# A minibinder against contactin-associated protein-like 2

The starting design is a 73-residue helical minibinder that rests its first and fourth helices against a loop-rich surface on the F5/8 type C domain of human contactin-associated protein-like 2.

Starting design: QREVPFDEERFEDNLEPFTPRTQRRMRRMGRRWRRRHGNRDYRGFMQLLAREFAREDPKTAAQLRDLRDFLAQ

Target: CDEPLVSGLPHVAFSSSSSISGSYSPGYAKINKRGGAGGWSPSDSDHYQWLQVDFGNRKQISAIATQGRYSSSDWVTQYRMLYSDTGRNWKPYHQDGNIWAFPGNINSDGVVRHELQHPIIARYVRIVPLDWNGEGRIGLRIEVYGC

Modelled complex:
């Protein structure tokens, strides 16, 4: 139960709070891909932004990986993961008694992967950036692993 | 504006938002472009694609213009 769940999804499975333009839209936010602007960036870099993926049905989720926007100064350094079965009611992922803040990326190209201590079952996930490169903006590519 | 070379892998990644029929059409146009221009002027190719779809698929044309404008940076 460690299959990539995001890489095969169509663009319509992705949504976001906002994007700079169509080239930065969430459908380009696939790990190790260089479509569009090389990943997703919201129109503003602040704490209200999110990137969402609909797997189409409920999946067991065991790991998450992030990457910055290709060839840029735009990467997320810390984020939360939310999940849902409905796309309307969201639960934050908890670990060690806390709403968990995942350490993110330190550059645009490196992939940072985290195994979940507590696998979850959900149809939808959201990545909520908490912090990002101070000399750039929020930039993301992602993969989610499971079955 | 600097000339952006035609990168086949990146071109394929850029096709993902479109239907298989549209992708096939865009690939055919890409092959024609490369026969005439080699790996030159990818932004010009994006403009050609945007014009091709402007009337019948304005959403696709808008996406392609946005890619052209991004590549101009």
């Amino acid at each position: 139960c460690d299959e990539p769940l995001v890489s095969g999804l169509p663009h319509v499975a992705f949504s976001s709070s906002s994007s700079i333009s169509g080239s930065y839209s969430p459908g380009y936010a696939k790990i190790n891909k260089r479509g569009g602007a090389g990943g997703w960036s919201p129109s503003d870099s602040d704490h209200y932004q999110w990137l969402q993926v609909d797997f189409g049905n409920r999946k067991q989720i065991s790991a998450i990986a992030t990457q910055g926007r290709y060839s840029s100064s735009d990467w997320v350094t810390q984020y939360r993961m939310l999940y849902s079965d409905t796309g309307r009611n969201w639960k934050p992922y908890h670990q060690d008694g806390n709403i968990w803040a995942f350490p993110g990326n330190i550059n645009s190209d490196g992939v940072v992967r985290h195994e979940l201590q507590h696998p979850i079952i959900a149809r939808y996930v959201r990545i909520v950036p908490l912090d990002w490169n101070g000399e750039g903006r929020i930039g993301l590519r992602i993969e989610v692993y499971g079955c | 504006q600097r000339e952006v070379p035609f990168d086949e892998e990146r071109f394929e990644d850029n096709l993902e938002p479109f239907t298989p029929r549209t992708q096939r059409r865009m690939r055919r146009m890409g092959r024609r472009w490369r026969r005439r221009h080699g790996n030159r002027d990818y932004r010009g190719f994006m403009q050609l694609l945007a014009r091709e779809f402007a009337r019948e698929d304005p959403k696709t044309a808008a996406q392609l213009r946005d890619l052209r404008d991004f590549l101009a940076q």

The binder's acidic D7, E9, D13 and E16, in and just before helix 1, form salt bridges with the target's basic K30, K33 and R34. Binder P17 lies against target H11 and Y28. On helix 4, D66 hydrogen-bonds to the target's S21–S23 stretch, L67 meets target G36, and F70 covers target S23, Y24 and A37.

All structures and binding effects here are computed, not measured. Each variant is built on and compared with the template, the best design so far.

## Helix 1 and the loop before it

How would you rate N14D, P17Q and K59R together as a modification to binding?

Prediction: Most likely very beneficial, and this variant becomes the template. Q17 keeps proline's contact with target H11, and its amide adds a hydrogen bond to Y28. D14 bonds to the target's G36 backbone as asparagine does, while R59 makes no lasting contact. The new bond may help, but no substitution can be credited alone.

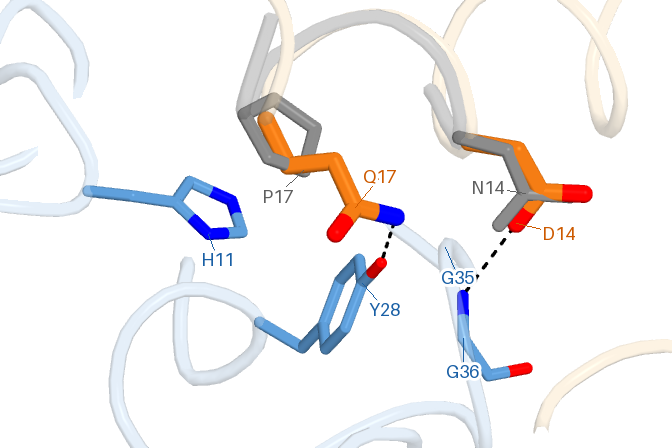
P17Q and N14D near target H11, Y28, G35 and G36, with old side chains gray, new ones orange and target residues blue. The close-ups each come from a single predicted structure, whose polar contacts are dashed; the text goes by what most predictions agree on, which may be fewer bonds.

Does the D7W variant bind more tightly or more loosely than the template?

Prediction: More loosely. Aspartate's salt bridge to target R34 disappears, and tryptophan finds no stable partner. Charge seems more useful than bulk in this loop.

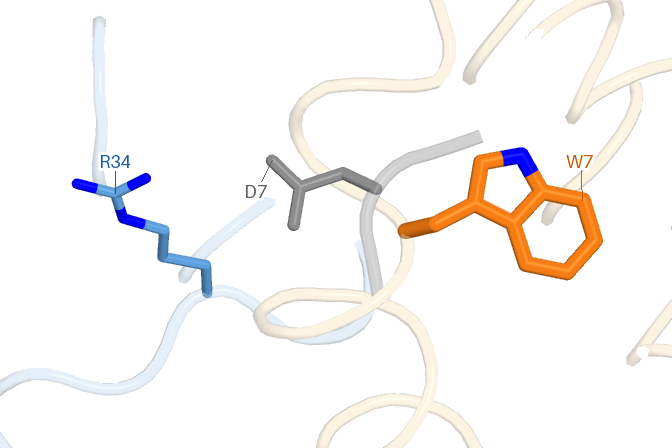
D7W beside target R34.

## Across the two contact helices

What verdict describes the binding consequence of F45L, A62K and L67F?

Prediction: Decline, and a large one. F67 packs against target S23 and Y28 as well as G36, but binder D7 loses its salt bridge to target R34. Positions 45, in helix 3, and 62, in helix 4, have no lasting target contact before or after, so they may act through the binder's fold.

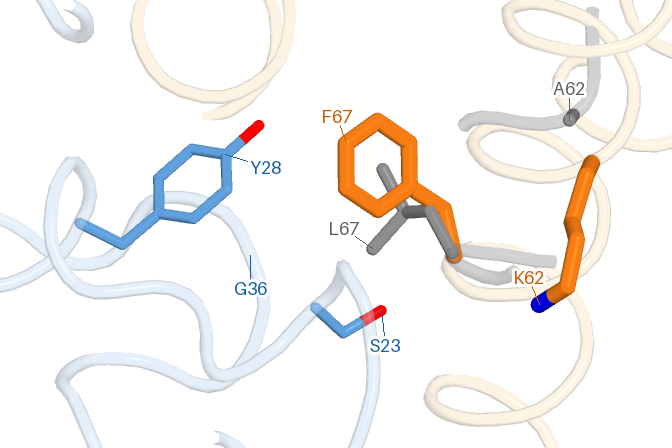
L67F and A62K with target S23, Y28 and G36.

Is binding gained or reduced with D13Y, E16Y and Q73Y?

Prediction: Greatly reduced. In the template, D13 pairs with target K33 and E16 with K30 and K33, while the terminal Q73 only grazes target Y24. The variant cannot be placed reliably, so its contacts are unknown. Removing two acids that face lysines is a plausible cause.

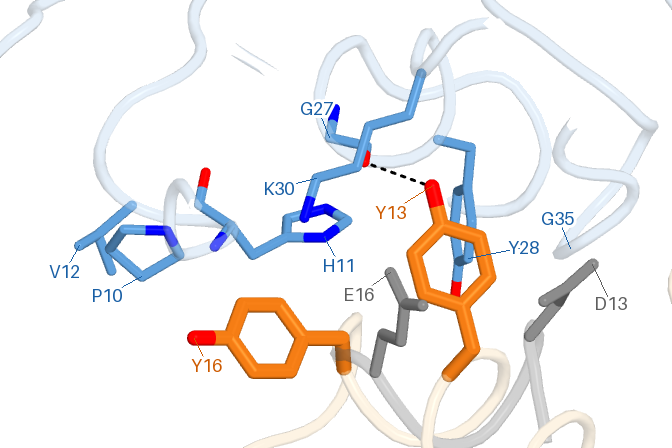
D13Y and E16Y with target P10, H11, V12, G27, Y28, K30 and G35.

Would you regret ordering R2P, Q17P and L67I together, binding-wise?

Prediction: Probably; binding gets much worse. P17 touches target H11 and Y28 but lacks glutamine's hydrogen bond. I67 loses leucine's packing against target G36, and binder D66 loses bonds to target S21 and S23. Loop position 2 has no steady partner either way. The damage may be shared between the helices.

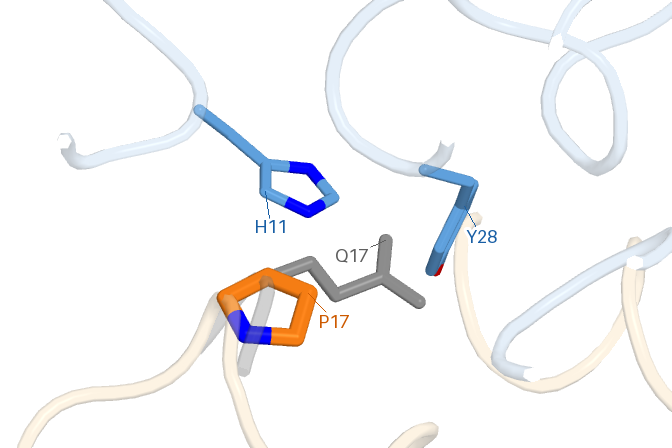
Q17P beside target H11 and Y28.

How would you rate T19S as a modification to binding?

Prediction: Neutral, most likely, and the template keeps T19. Neither threonine nor serine engages the target from this loop after helix 1, which may be why the methyl group is dispensable.

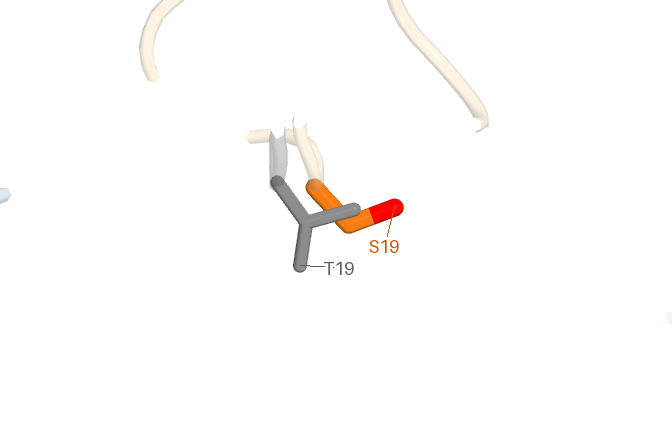
T19S, with no target residue near enough to draw.

Does the variant with D7Y, Q17Y and F70E bind more tightly or more loosely than the template?

Prediction: Far more loosely. It replaces the binder's salt-bridge partner for R34, its amide beside H11 and Y28, and its ring against Y24 and A37. No dependable binding arrangement emerges, and the three effects cannot be separated.

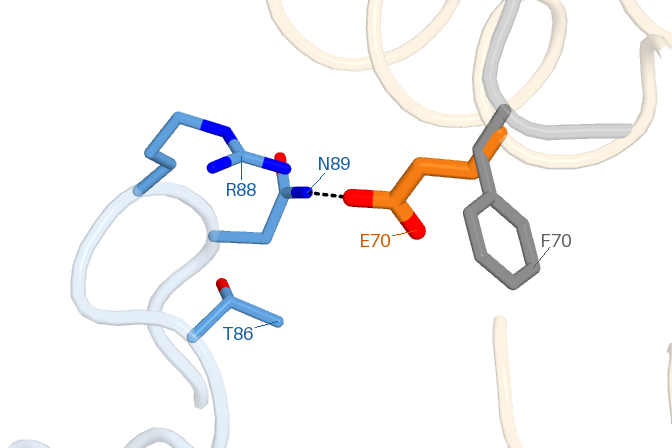
F70E with target T86, R88 and N89, the old binder overlaid on the new pose.

What happens to binding with T19S, R51E and L67I?

Prediction: Decline, though slight. Position 19 and helix 3's position 51 remain without stable target contacts. I67 keeps its backbone bond to target S23 but again loses G36, and binder D66 again sheds hydrogen bonds. Isoleucine branches close to the backbone and may fit less well than leucine. The small cost suggests that L67I alone does not explain the earlier steep drop with R2P and Q17P.

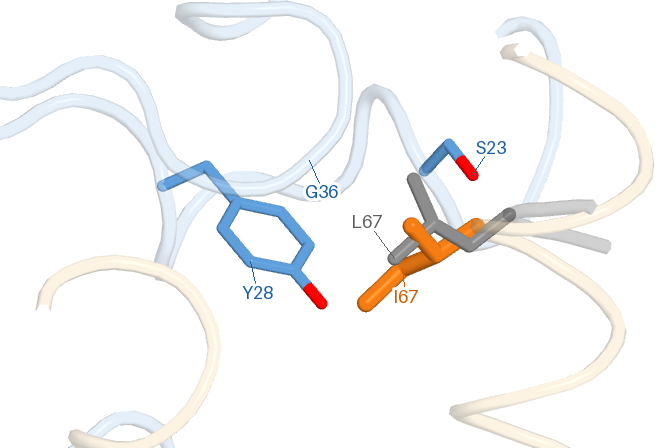
L67I near target S23, Y28 and G36.

## Around the target's basic patch

Is binding gained or reduced with D13E, Q17S and L67Y?

Prediction: Neither; it is about unchanged, and the template stays. E13 preserves the salt bridge to target K33 and adds a bond to the G35 backbone. S17 still hydrogen-bonds to target Y28, and Y67 still lies against target G36. Each replacement appears to do much of its predecessor's job, although opposing effects could cancel.

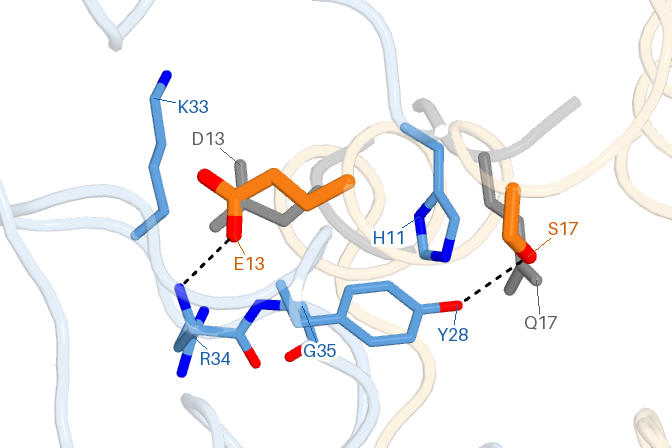
D13E and Q17S with target H11, Y28, K33, R34 and G35.

Is R10A a substitution you would regret ordering?

Prediction: Not really; binding is about the same, though R10 is retained. Arginine packs against target R34 and bonds to the G36 backbone, whereas alanine only brushes R34 and G35. Binder E9 and D13 pick up contacts with that loop, perhaps compensating.

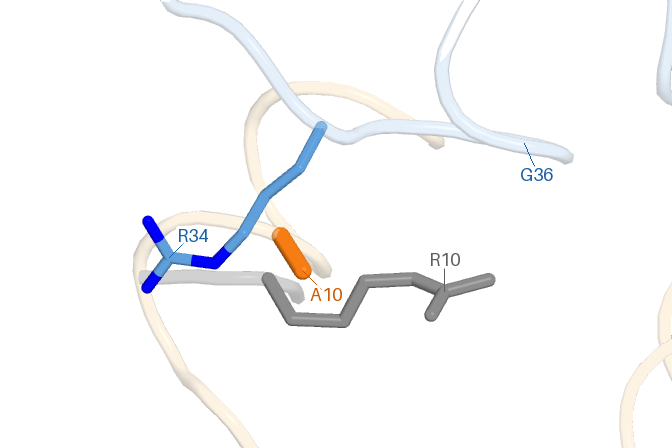
R10A beside target R34 and G36.

How would you rate the effect of E16N on binding?

Prediction: Very harmful, most likely. Glutamate bridges target K30 and K33, and with the shorter, uncharged asparagine the binder's placement becomes uncertain. This single substitution suggests that charge, reach or both matter here.

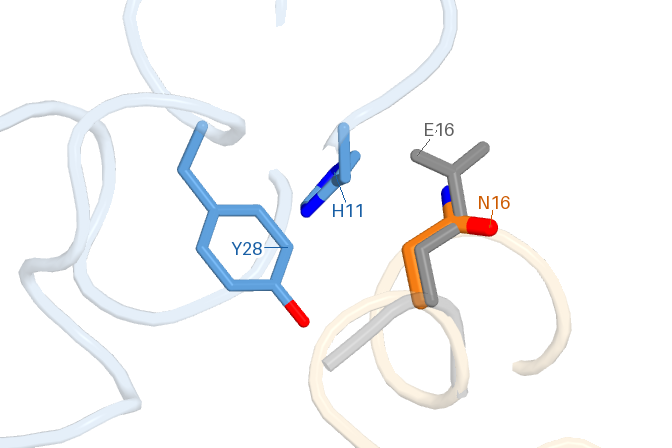
E16N with target H11 and Y28, the old binder overlaid on the new pose.

## Helix 4 and the target's glycine-rich loop

Does the F70H variant hold the target more tightly or more loosely than the template does?

Prediction: Much more loosely. Histidine keeps the contact with target A37 but loses Y24, and binder D13 and E16 lose some contacts too. The smaller, more polar ring is probably a poorer partner for the target's tyrosine.

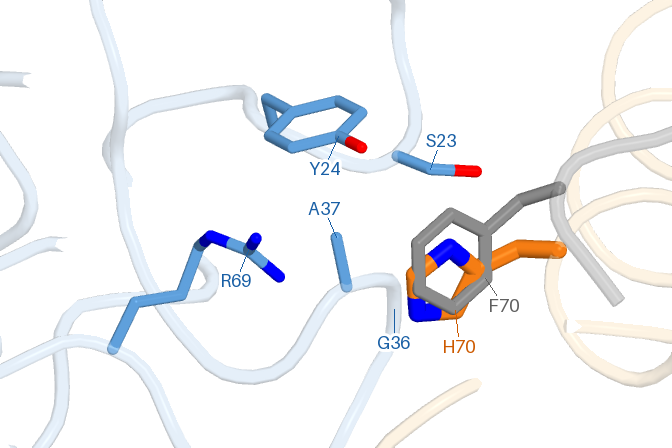
F70H among target S23, Y24, G36, A37 and R69.

What verdict describes the binding consequence of L67F alone?

Prediction: Improvement, a slight one, and F67 joins the template. Leucine packs only against target G36, while phenylalanine spreads across S23, Y28 and G36. A flat ring may suit the backbone that glycine leaves exposed. The earlier decline with L67F therefore probably involves F45L, A62K or both.

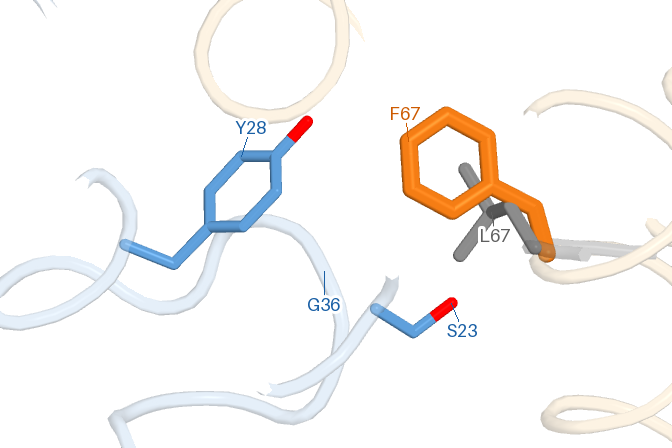
L67F beside target S23, Y28 and G36.

Is binding gained or reduced with Q17N, Q63K and D66E?

Prediction: Sharply reduced. In the template, Q17 bonds to target Y28, Q63 touches target G22, and D66 bonds to target S21, G22 and S23. Changing side-chain lengths could misalign these hydrogen bonds, but the variant's position is too uncertain to tell.

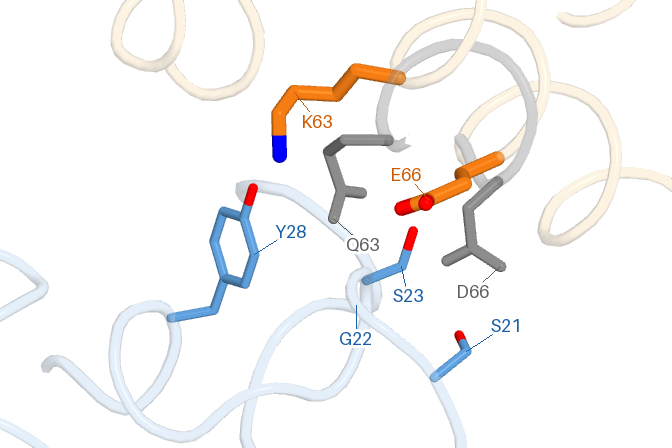
D66E and Q63K with target S21, G22, S23 and Y28.

Would you regret ordering the variant with D14N, G30A and Q63I?

Prediction: No, binding improves, and all three substitutions are kept. N14 retains the bond to target G36 and gains packing against G35, while losing a backbone bond to Y28. I63 leaves target G22 and only skims Y28, and F67 loses its packing against target S23 and Y28. Binder E9 gains a salt bridge to target R34. Position 30 has no lasting target contact either way, though alanine may steady helix 2. These mixed changes do not single out a cause.

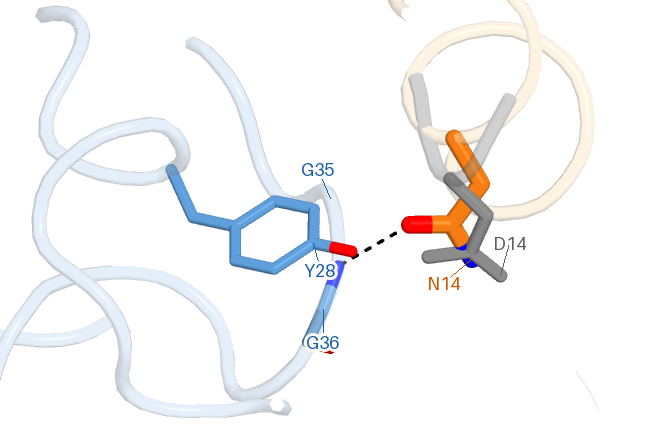
D14N near target Y28, G35 and G36.

## The whole interface

This last variant is the best overall, with a confidently modelled interface and far better predicted binding than the starting design. It carries P17Q, G30A, K59R, Q63I and L67F, with position 14 back to asparagine.

Final design: QREVPFDEERFEDNLEQFTPRTQRRMRRMARRWRRRHGNRDYRGFMQLLAREFAREDPRTAAILRDFRDFLAQ

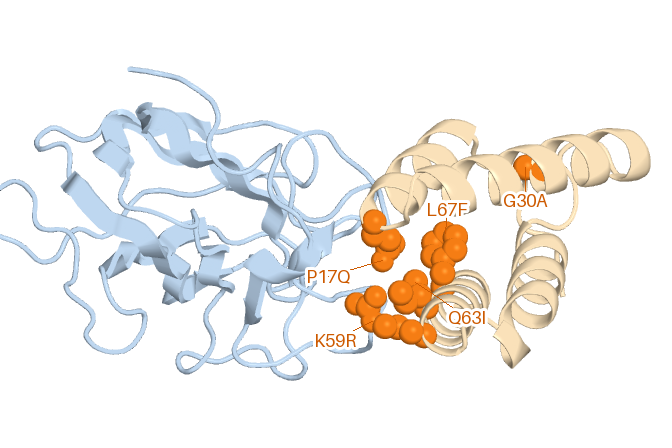
The final complex, with the target pale blue, the binder pale orange and side chains that differ from the start as orange spheres.

The predictions favor acidic side chains at binder positions 7, 9, 13 and 16, facing the target's basic patch, with the clearest evidence for D7 and E16. Position 17 appears to suit a hydrogen-bond partner for target Y28, such as glutamine or serine, and asparagine at 14 fits beside target G35 and G36. Positions 10 and 19 tolerate smaller side chains.

On helix 4, they favor phenylalanine at 70 against target Y24 and A37 and, more mildly, at 67 against target G36. D66 is prudent to keep, although only its backbone bonds to the target in the final model.

They argue against removing the charge at 7 or 16 and against histidine at 70. More tentatively, because these come only in combination, they disfavor tyrosine at 13, isoleucine at 67 and the pairing of F45L with A62K.